The surface covered by this nanobody lies on a WYL domain-containing protein from the Bacillus cereus group. It consists of β-strands and neighbouring loops, where glutamates and exposed backbone sit beside a small hydrophobic patch.

Target sequence: TFNVESIALENKFKHVLPDNASKNISIMERTLSFEVTNHSNFSPFLKEILQGIFAERVYHLTYLKKGEEKALVAQFIRIESKFGQWYAKIFNFETNNVQIIRCDKILSIVETSNINPKNLEELLSYLTTFHRKPDAINFSVIVNQKGKDIFDKENYPSMRMQKENENYIITGYFNKQEFDFISNYFLNFGETIISIQPVMLKELIYNKVLSIKKHLTSLR

Starting nanobody: QVQLVESGGGSVQAGGSLRLSCAASGQTLEAYTIGWFRQAPGKEREGVAALRWYNGKTYYADSVKGRFTVSLDNAKNTVYLQMNSLKPEDTALYYCAATNYAKVSVSDIGKYDYWGQGTQVTVSA

Computed backbone of the complex, before any changes:
């Protein structure tokens, strides 16, 4: 979604970019995400983090977790602004996994050469696998144009949309602990939905509709 | 994950010296602080010295300051404890341990998650 605060933030970050503007714009879009519903508090490390993403730097970092200072070795992959806070997705070389850290909890970052860095494309690929568990369930939902408009306003990295003739197909996955989330998400699509797979997803949505109907019936 | 193996213990006369070694293995050793601890017979385990891997910063218990030196050989992934001017009171089983807590002192024994088996140091009068 486009607004004045997002434009101002993008302009501030463009001053950190390397000279190749077209490649850097594509990388910026893949490594930087804003949610513009809040007051923006800049972390003192945001500039260094962005430079480190593009330069593929590995860092020794310290951060505050439940009142305790802890250390790890990581590469930054992406920064995001959500709910009035800045978050960093990092690749943790101890666990070989992606994790999320609030930027205001980072106490120090210091570049290290003791570990060979991963290239940015490899790091971005870890973001797609970060959310998916082995028992994740794939889905496919076909919607009309109005459903496309809903998807454009709110969608998630586990989802993709493609045009299918006069309609649009949303494909993706959800983990078992995300049943409540995915059913609420598609409930909002309402009658724009033309088809749903798997049938279990349809049943999750149906059960929420029944629950709401029962509740409303019991109200005065 | 960190594994630690101590070596270099033995017997020495008061006033002598020994060097203990803590060989470490792990992928992200620089995220760790390596501490030396000791336990004398009938006493609780106590912190002696510590070294923060990534910057080499060291910490010492008051009882060993000026006599003990902790150092790092990054090429060998080994932390040393050089013990000089040894006293009979230094007799103990010496352990190395590792923590990824960033602010630890020699008194923060409960924050160390990985431990070696220990090496005996005996100082005779």
């Amino acid at each position: 979604t486009f607004n004045v605060e997002s434009i101002a933030l993008e302009n501030k970050f463009k001053h950190v970019l390397p000279d190749n503007a077209s490649k850097n714009i594509s990388i910026m879009e893949r490594t930087l995400s804003f949610e513009v519903t809040n007051h923006s508090n800049f972390s003192p490390f945001l500039k260094e983090i962005l430079q480190g993403i593009f330069a593929e730097r590995v860092y020794h970092l310290t951060y505050l977790k439940k009142g305790e200072e802890k250390a790890l070795v990581a590469q930054f992959i992406r920064i995001e602004s959500k709910f009035g806070q800045w978050y960093a997705k990092i690749f943790n070389f101890e666990t070989n996994n992606v994790q999320i850290i609030r930027c205001d909890k980072i106490l120090s970052i210091v570049e290290t050469s003791n570990i060979n860095p991963k290239n940015l494309e490899e790091l971005l690929s870890y973001l797609t696998t970060f959310h998916r568990k082995p028992d994740a369930i794939n889905f496919s939902v076909i919607v009309n144009q109005k459903g496309k408009d809903i998807f454009d306003k709110e969608n998630y990295p586990s989802m993709r949309m493609q045009k299918e003739n006069e309609n649009y197909i949303i494909t993706g996955y959800f983990n078992k602990q995300e049943f409540d989330f995915i059913s609420n998400y598609f409930l909002n699509f309402g009658e724009t939905i033309i088809s749903i797979q798997p049938v279990m997803l349809k049943e999750l949505i149906y059960n929420k509709v029944l629950s709401i109907k029962k509740h409303l019936t019991s109200l005065r | 994950q960190v594994q630690l193996v101590e070596s270099g213990g033995g017997s020495v006369q008061a006033g002598g010296s020994l060097r203990l070694s803590c060989a470490a293995s792990g992928q992200t050793l620089e995220a760790y602080t390596i501490g030396w601890f000791r336990q004398a017979p009938g006493k609780e385990r106590e912190g002696v010295a510590a070294l923060r891997w990534y910057n080499g910063k060291t910490y010492y218990a008051d009882s060993v300051k000026g006599r003990f030196t902790v150092s790092l050989d990054n090429a060998k992934n080994t932390v040393y404890l050089q013990m000089n001017s040894l006293k009979p009171e230094d007799t103990a089983l010496y352990y190395c341990a590792a923590t990824n807590y960033a602010k630890v002192s020699v008194s923060d024994i409960g924050k160390y998650d990985y431990w070696g088996q220990g090496t005996q140091v005996t100082v005779s009068a």

Residues are numbered sequentially along each chain, not by an antibody scheme. All structures and effects on binding described here are computed rather than measured.

At the start, the binder's CDR1 lies across target Ala71, Leu72, Val73, Phe93 and Glu94, while CDR2 reaches target His60. CDR3 pairs its backbone with the target strand at Glu69 and Ala71. All mutations are in the binder, and each trial modifies the working design, the best so far.

## Trial 1

T28I+Y32F+Y101F removes three hydroxyls. Binder Thr28 rests on target Val73 and Phe93 and, like Tyr32, hydrogen-bonds to target Glu94; binder Tyr101 lies against target Glu68 and Lys70. The variant scores far below the starting design and has no reliable pose. Lost polar contacts or isoleucine's bulk could be responsible.

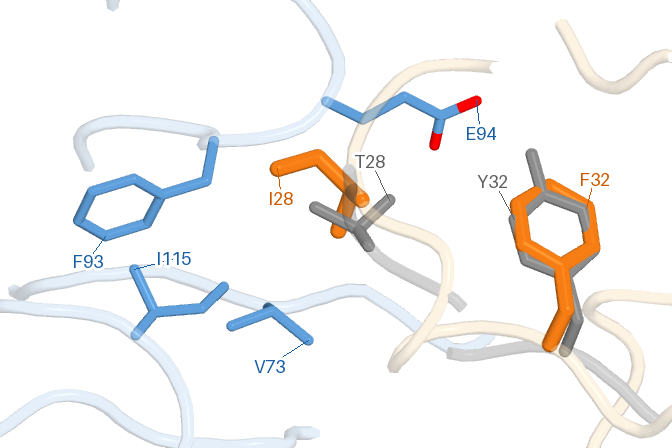
T28I+Y32F beside target Val73, Phe93 and Glu94, with old side chains gray, new ones orange and target residues blue. Each close-up shows one of several predicted models, with close polar atoms joined by dashes; a bond that most other predictions lack is treated as absent in the text.

## Trial 2

In E30Y+A102T+K103F, the original glutamate hydrogen-bonds to target His60, Thr112 and Asn114, the alanine touches target Thr62 and Glu69, and the lysine forms a salt bridge with that Glu69. Predicted binding is much weaker, and the binder's placement becomes uncertain. Trading charged, paired side chains for aromatic rings is a plausible cause.

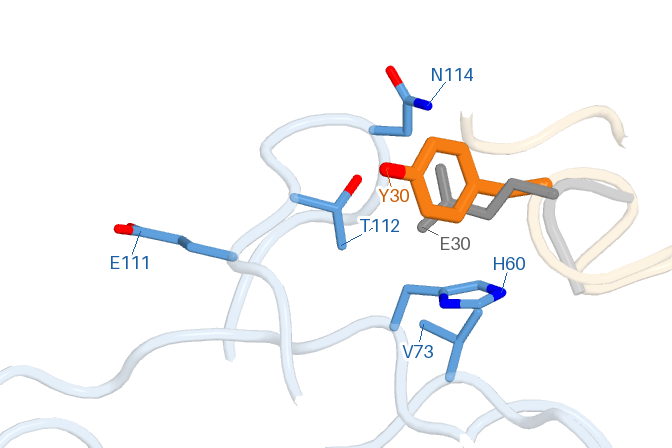
E30Y, overlaid on the earlier pose, near target His60, Thr112 and Asn114.

## Trial 3

T28A+Y32F removes the hydroxyls through which binder Thr28 and Tyr32 bond to target Glu94. The modelled interface improves, and this becomes the working design.

Binder Ala28 still fits against target Val73, Phe93 and Glu94, and Phe32 stays on that glutamate. Elsewhere, binder Gln1 loses its backbone bond to target Glu94, and binder Ala102 leaves target Thr62. The hydroxyls appear dispensable, perhaps because their bonds barely repay the cost of shedding water. This points to T28I or Y101F as the likelier problem in trial 1.

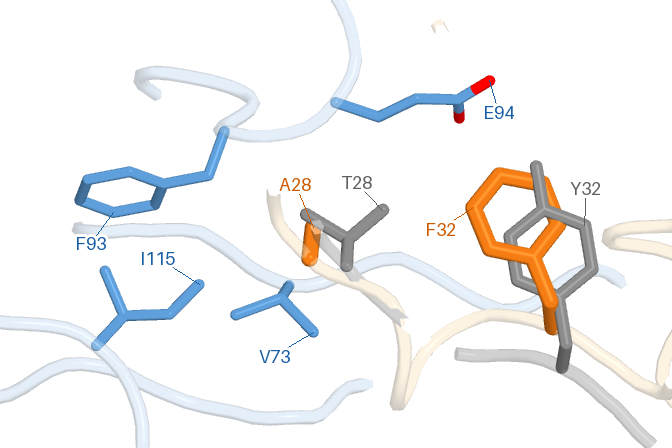
T28A+Y32F beside target Val73, Phe93 and Glu94.

## Trial 4

A31G+Y101E trims an alanine touching target Leu72 and puts an acid in place of the ring on target Glu68 and Lys70. The pair scores far below the working design, with no dependable pose. Glycine may loosen CDR1, and the new glutamate may repel target Glu68.

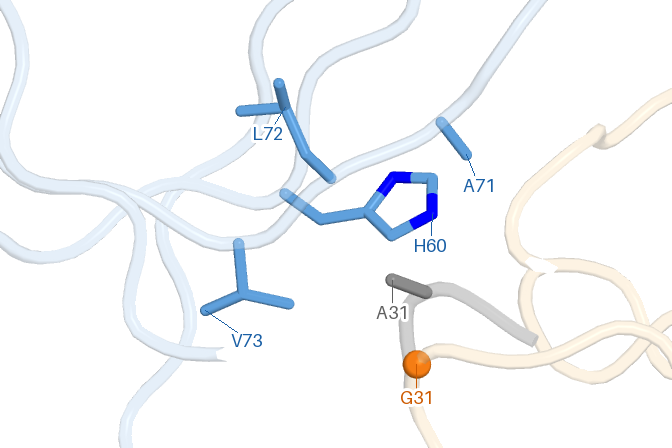
A31G, overlaid on the earlier pose, near target Ala71, Leu72 and Val73.

## Trial 5

Y54D+Y114F alters two binder tyrosines: the first contacts target His60 and Val110, and the second hydrogen-bonds to target Glu94. The modelled interface deteriorates sharply, leaving the new contacts unresolved. Either the missing ring at 54 or the missing hydroxyl at 114 could explain it.

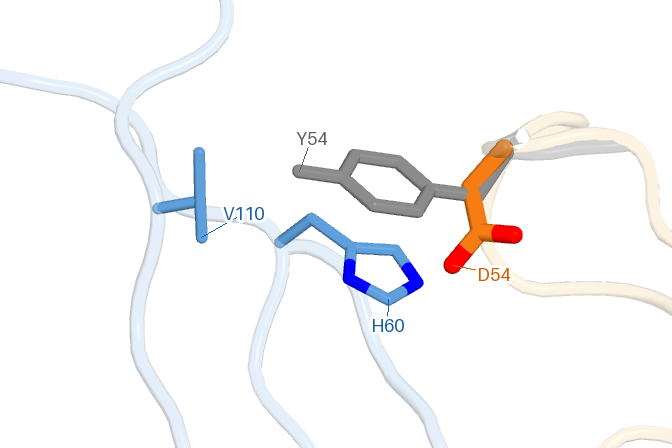
Y54D, overlaid on the earlier pose, near target His60 and Val110.

## Trial 6

Y54H alone changes the ring lying against target His60 and Val110. Predicted binding is stronger, and the mutation is carried forward. Binder His54 keeps the same neighbours, while binder Glu30 now also leans on target His60. A smaller ring may preserve packing while letting CDR1 settle closer.

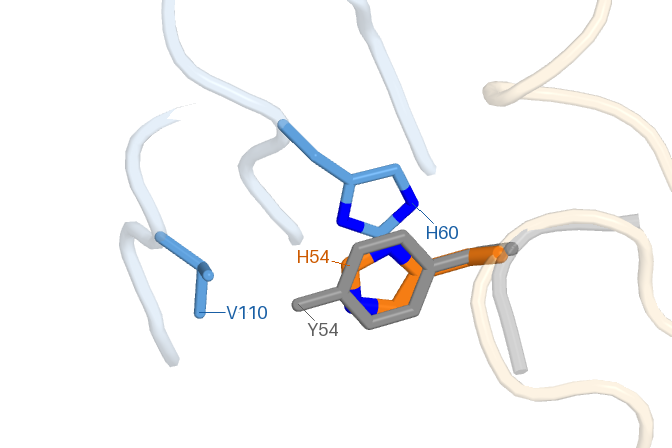
Y54H beside target His60 and Val110.

## Trial 7

E30P replaces the glutamate that rests on target His60 and Val73 and hydrogen-bonds to target Thr112 and Asn114. It scores below the working design and is dropped. Proline touches only target Asn114. With neither a polar side chain nor a backbone NH, it probably cannot replace the glutamate's bonding.

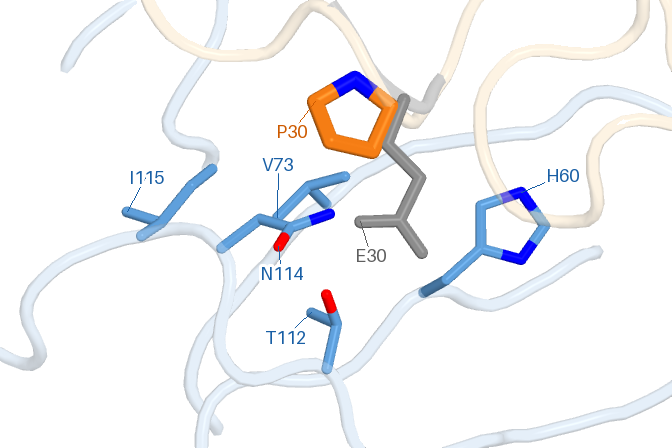
E30P beside target His60, Val73, Thr112 and Asn114.

## Trial 8

A102V+G110E+D113K changes CDR3. Binder Ala102 pairs its backbone with target Glu69, whereas binder Gly110 and Asp113 have no lasting contact with the target. The variant scores above the working design and replaces it.

Binder Val102 keeps the backbone pairing and extends its packing to target Lys70 and Ala71. Binder Lys113 forms a salt bridge with target Glu94, against which binder Tyr114 now also packs. The binder's Glu110 stays out of steady contact, and its Lys103 no longer rests on target Glu69. Fuller packing and complementary charge are likely contributors, though neither is isolated.

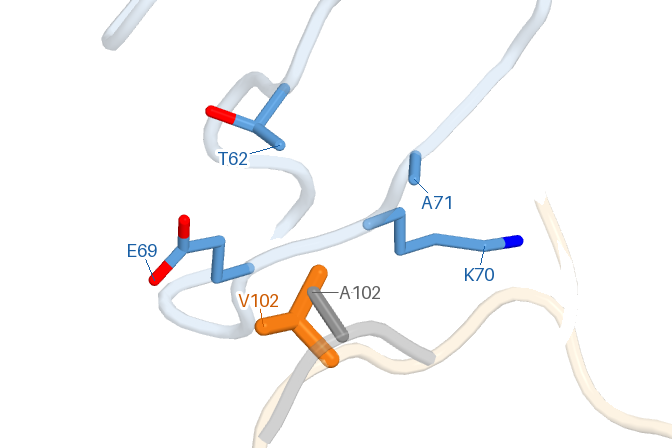
A102V beside target Glu69, Lys70 and Ala71.

## Trial 9

E30R+A31M+Y114H reverses the charge facing target Thr112 and Asn114, enlarges the alanine on target Ala71 and Leu72, and replaces the tyrosine bonded to target Glu94. Predicted binding is far weaker, and no convincing pose emerges. The longer CDR1 side chains may not fit, and histidine may fall short of target Glu94.

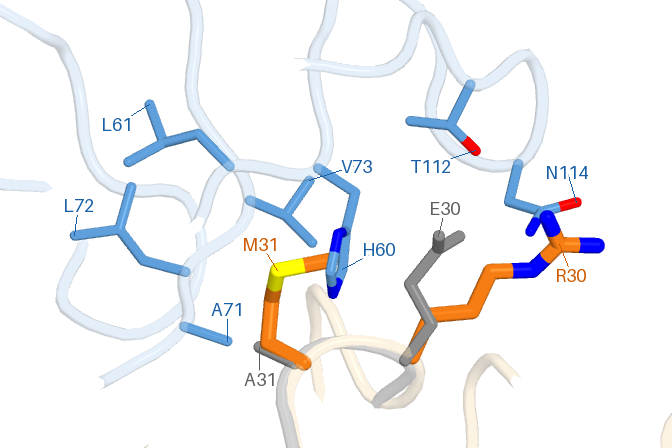
E30R+A31M, overlaid on the earlier pose, near target His60, Leu72 and Asn114.

## Trial 10

A28F+A31V enlarges two binder alanines, the first on target Val73, Phe93 and Glu94, the second on target Ala71 and Leu72. The result falls far below the working design and cannot be placed reliably. CDR1 probably sits too close to the target for this added bulk.

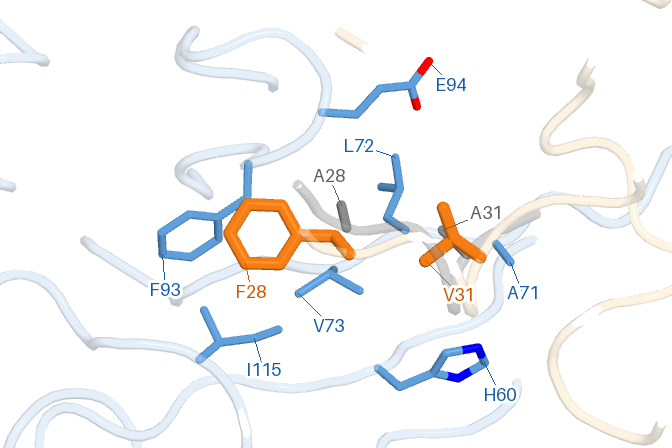
A28F+A31V beside target Ala71, Leu72, Val73 and Phe93.

## Trial 11

F32V+Y101R exchanges the ring on target Glu94 and the ring on target Glu68 and Lys70. The modelled interface deteriorates greatly. Binder Val32 makes no sustained contact. Binder Arg101 retains the packing and gains a salt bridge with target Glu68, but brings its positive charge near target Lys70. That repulsion, the lost contact at 32, or both may outweigh the new bridge.

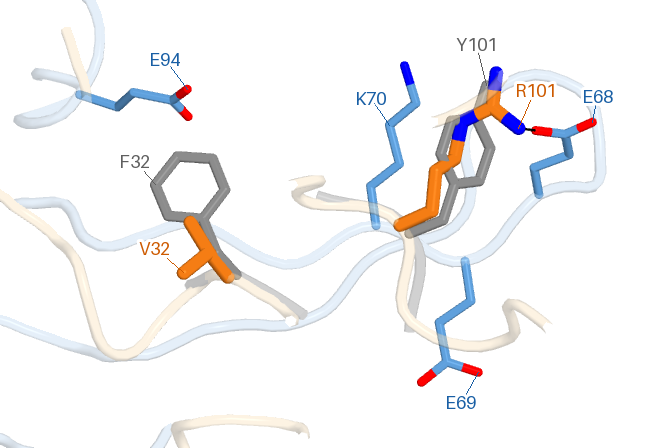
F32V+Y101R beside target Glu68, Lys70 and Glu94.

## Trial 12

E30H+A31V+N100W changes the glutamate bonded to target Thr112 and Asn114 and the alanine on target Ala71 and Leu72. It also replaces binder Asn100, which pairs with the backbone of target Ala71 and hydrogen-bonds to target Glu94. Predicted binding is much weaker, with no settled pose. Crowding and lost hydrogen bonds are both plausible.

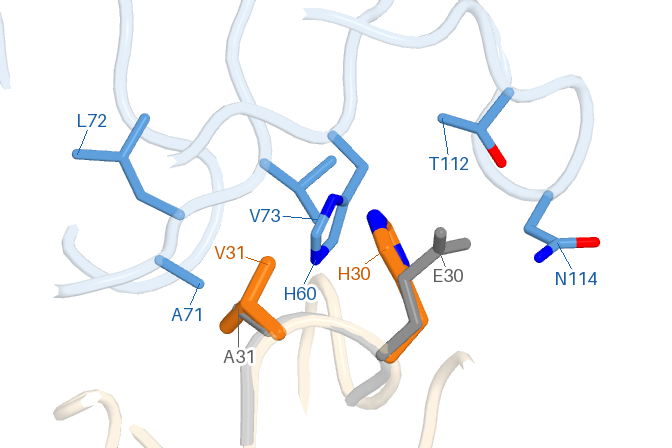
E30H+A31V, overlaid on the earlier pose, near target His60, Leu72 and Thr112.

## Trial 13

Q27W+Y101F replaces a glutamine that only grazes target Phe93, Glu94, Asn96 and Ile115, and removes the hydroxyl from the ring on target Glu68 and Lys70. This variant scores below the working design. Binder Trp27 remains marginal and Phe101 keeps its packing, while binder Ala31 loses touch with target Ala71. These small changes do not clearly explain the decline.

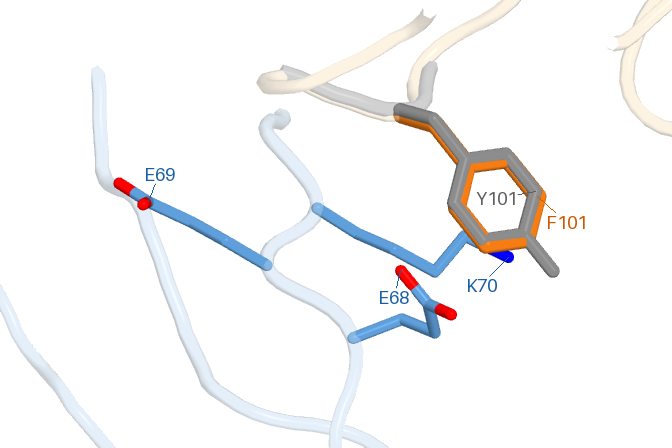
Y101F beside target Glu68, Glu69 and Lys70.

## Trial 14

F32R puts a positive side chain where the binder's phenyl ring meets target Glu94. The modelled interface deteriorates severely, and no trustworthy pose remains. Despite the nearby acid, this position seems to need the ring's shape, possibly to support CDR1, more than an opposite charge.

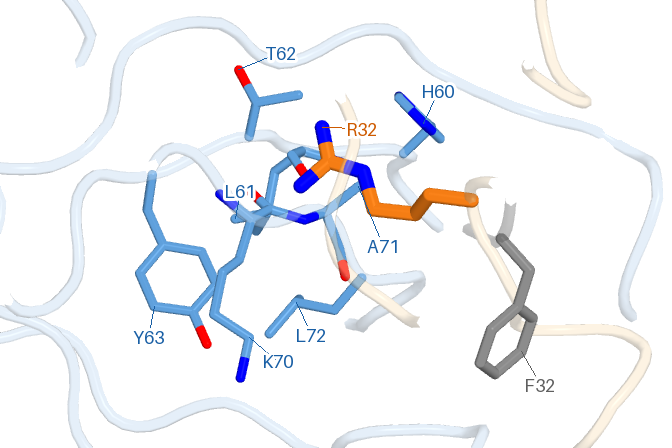
F32R, overlaid on the earlier pose, near target Thr62, Lys70 and Ala71.

## Trial 15

Q27I+F32H+V102R changes the peripheral glutamine, the ring on target Glu94, and the valine along target Glu69, Lys70 and Ala71. The combination scores far below the working design, and its contacts are uncertain. Arginine may disturb the strand pairing, or histidine may be too polar to stand in for phenylalanine.

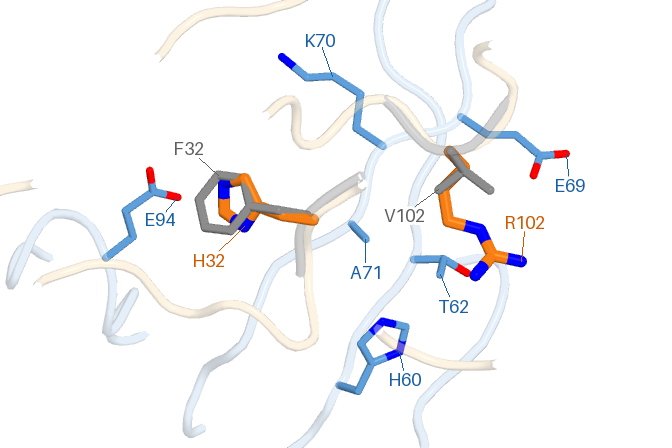
F32H+V102R beside target Glu69, Lys70, Ala71 and Glu94.

## Trial 16

F32S+Y101K places serine at the contact with target Glu94 and lysine at the contact with target Glu68 and Lys70. Predicted binding is far weaker, without a well-defined pose. As in trial 11, the likely cost is losing broad aromatic surfaces.

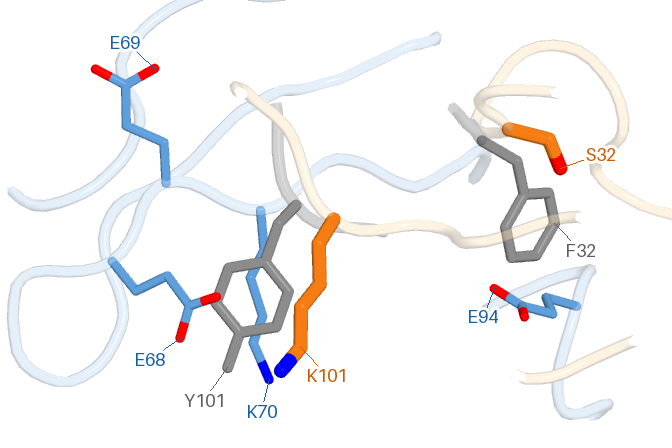
F32S+Y101K beside target Glu68, Lys70 and Glu94.

## The resulting design

The best design comes from trial 8. It carries T28A+Y32F+Y54H+A102V+G110E+D113K and scores far above the start, with a confidently predicted interface.

Final nanobody: QVQLVESGGGSVQAGGSLRLSCAASGQALEAFTIGWFRQAPGKEREGVAALRWHNGKTYYADSVKGRFTVSLDNAKNTVYLQMNSLKPEDTALYYCAATNYVKVSVSDIEKYKYWGQGTQVTVSA

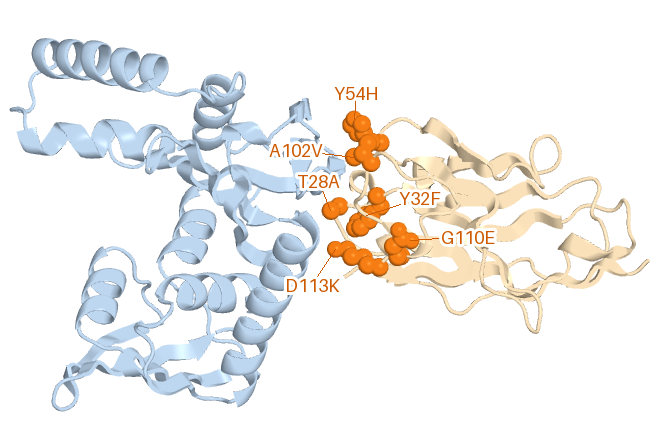
The final complex, with the target pale blue, the binder pale orange and side chains that differ from the start as orange spheres.

## What this target wants

The predictions favor a close-fitting CDR1, with small binder residues at 28 and 31 against target Ala71, Leu72, Val73 and Phe93. Binder Glu30 supplies hydrogen bonds to target His60, Thr112 and Asn114, and Phe32 lays a ring on target Glu94. In CDR2, histidine is preferred to tyrosine at 54, beside target His60, which also hydrogen-bonds to binder Arg52.

In CDR3, the favored arrangement pairs the backbone of binder Asn100 and Val102 with the target strand and keeps Tyr101 over target Glu68 and Lys70. Binder Lys111 and Lys113 form salt bridges with target Glu68 and Glu94 respectively, and binder Tyr114 hydrogen-bonds to the latter.

The predictions argue directly against proline at binder position 30 and arginine at 32. Less certainly, because the mutations come in combinations, they disfavor bulk at 28 or 31, glycine at 31, aspartate at 54, and replacing Tyr101 or Tyr114. Positive charge appears most useful where it reaches a target glutamate without displacing an aromatic contact.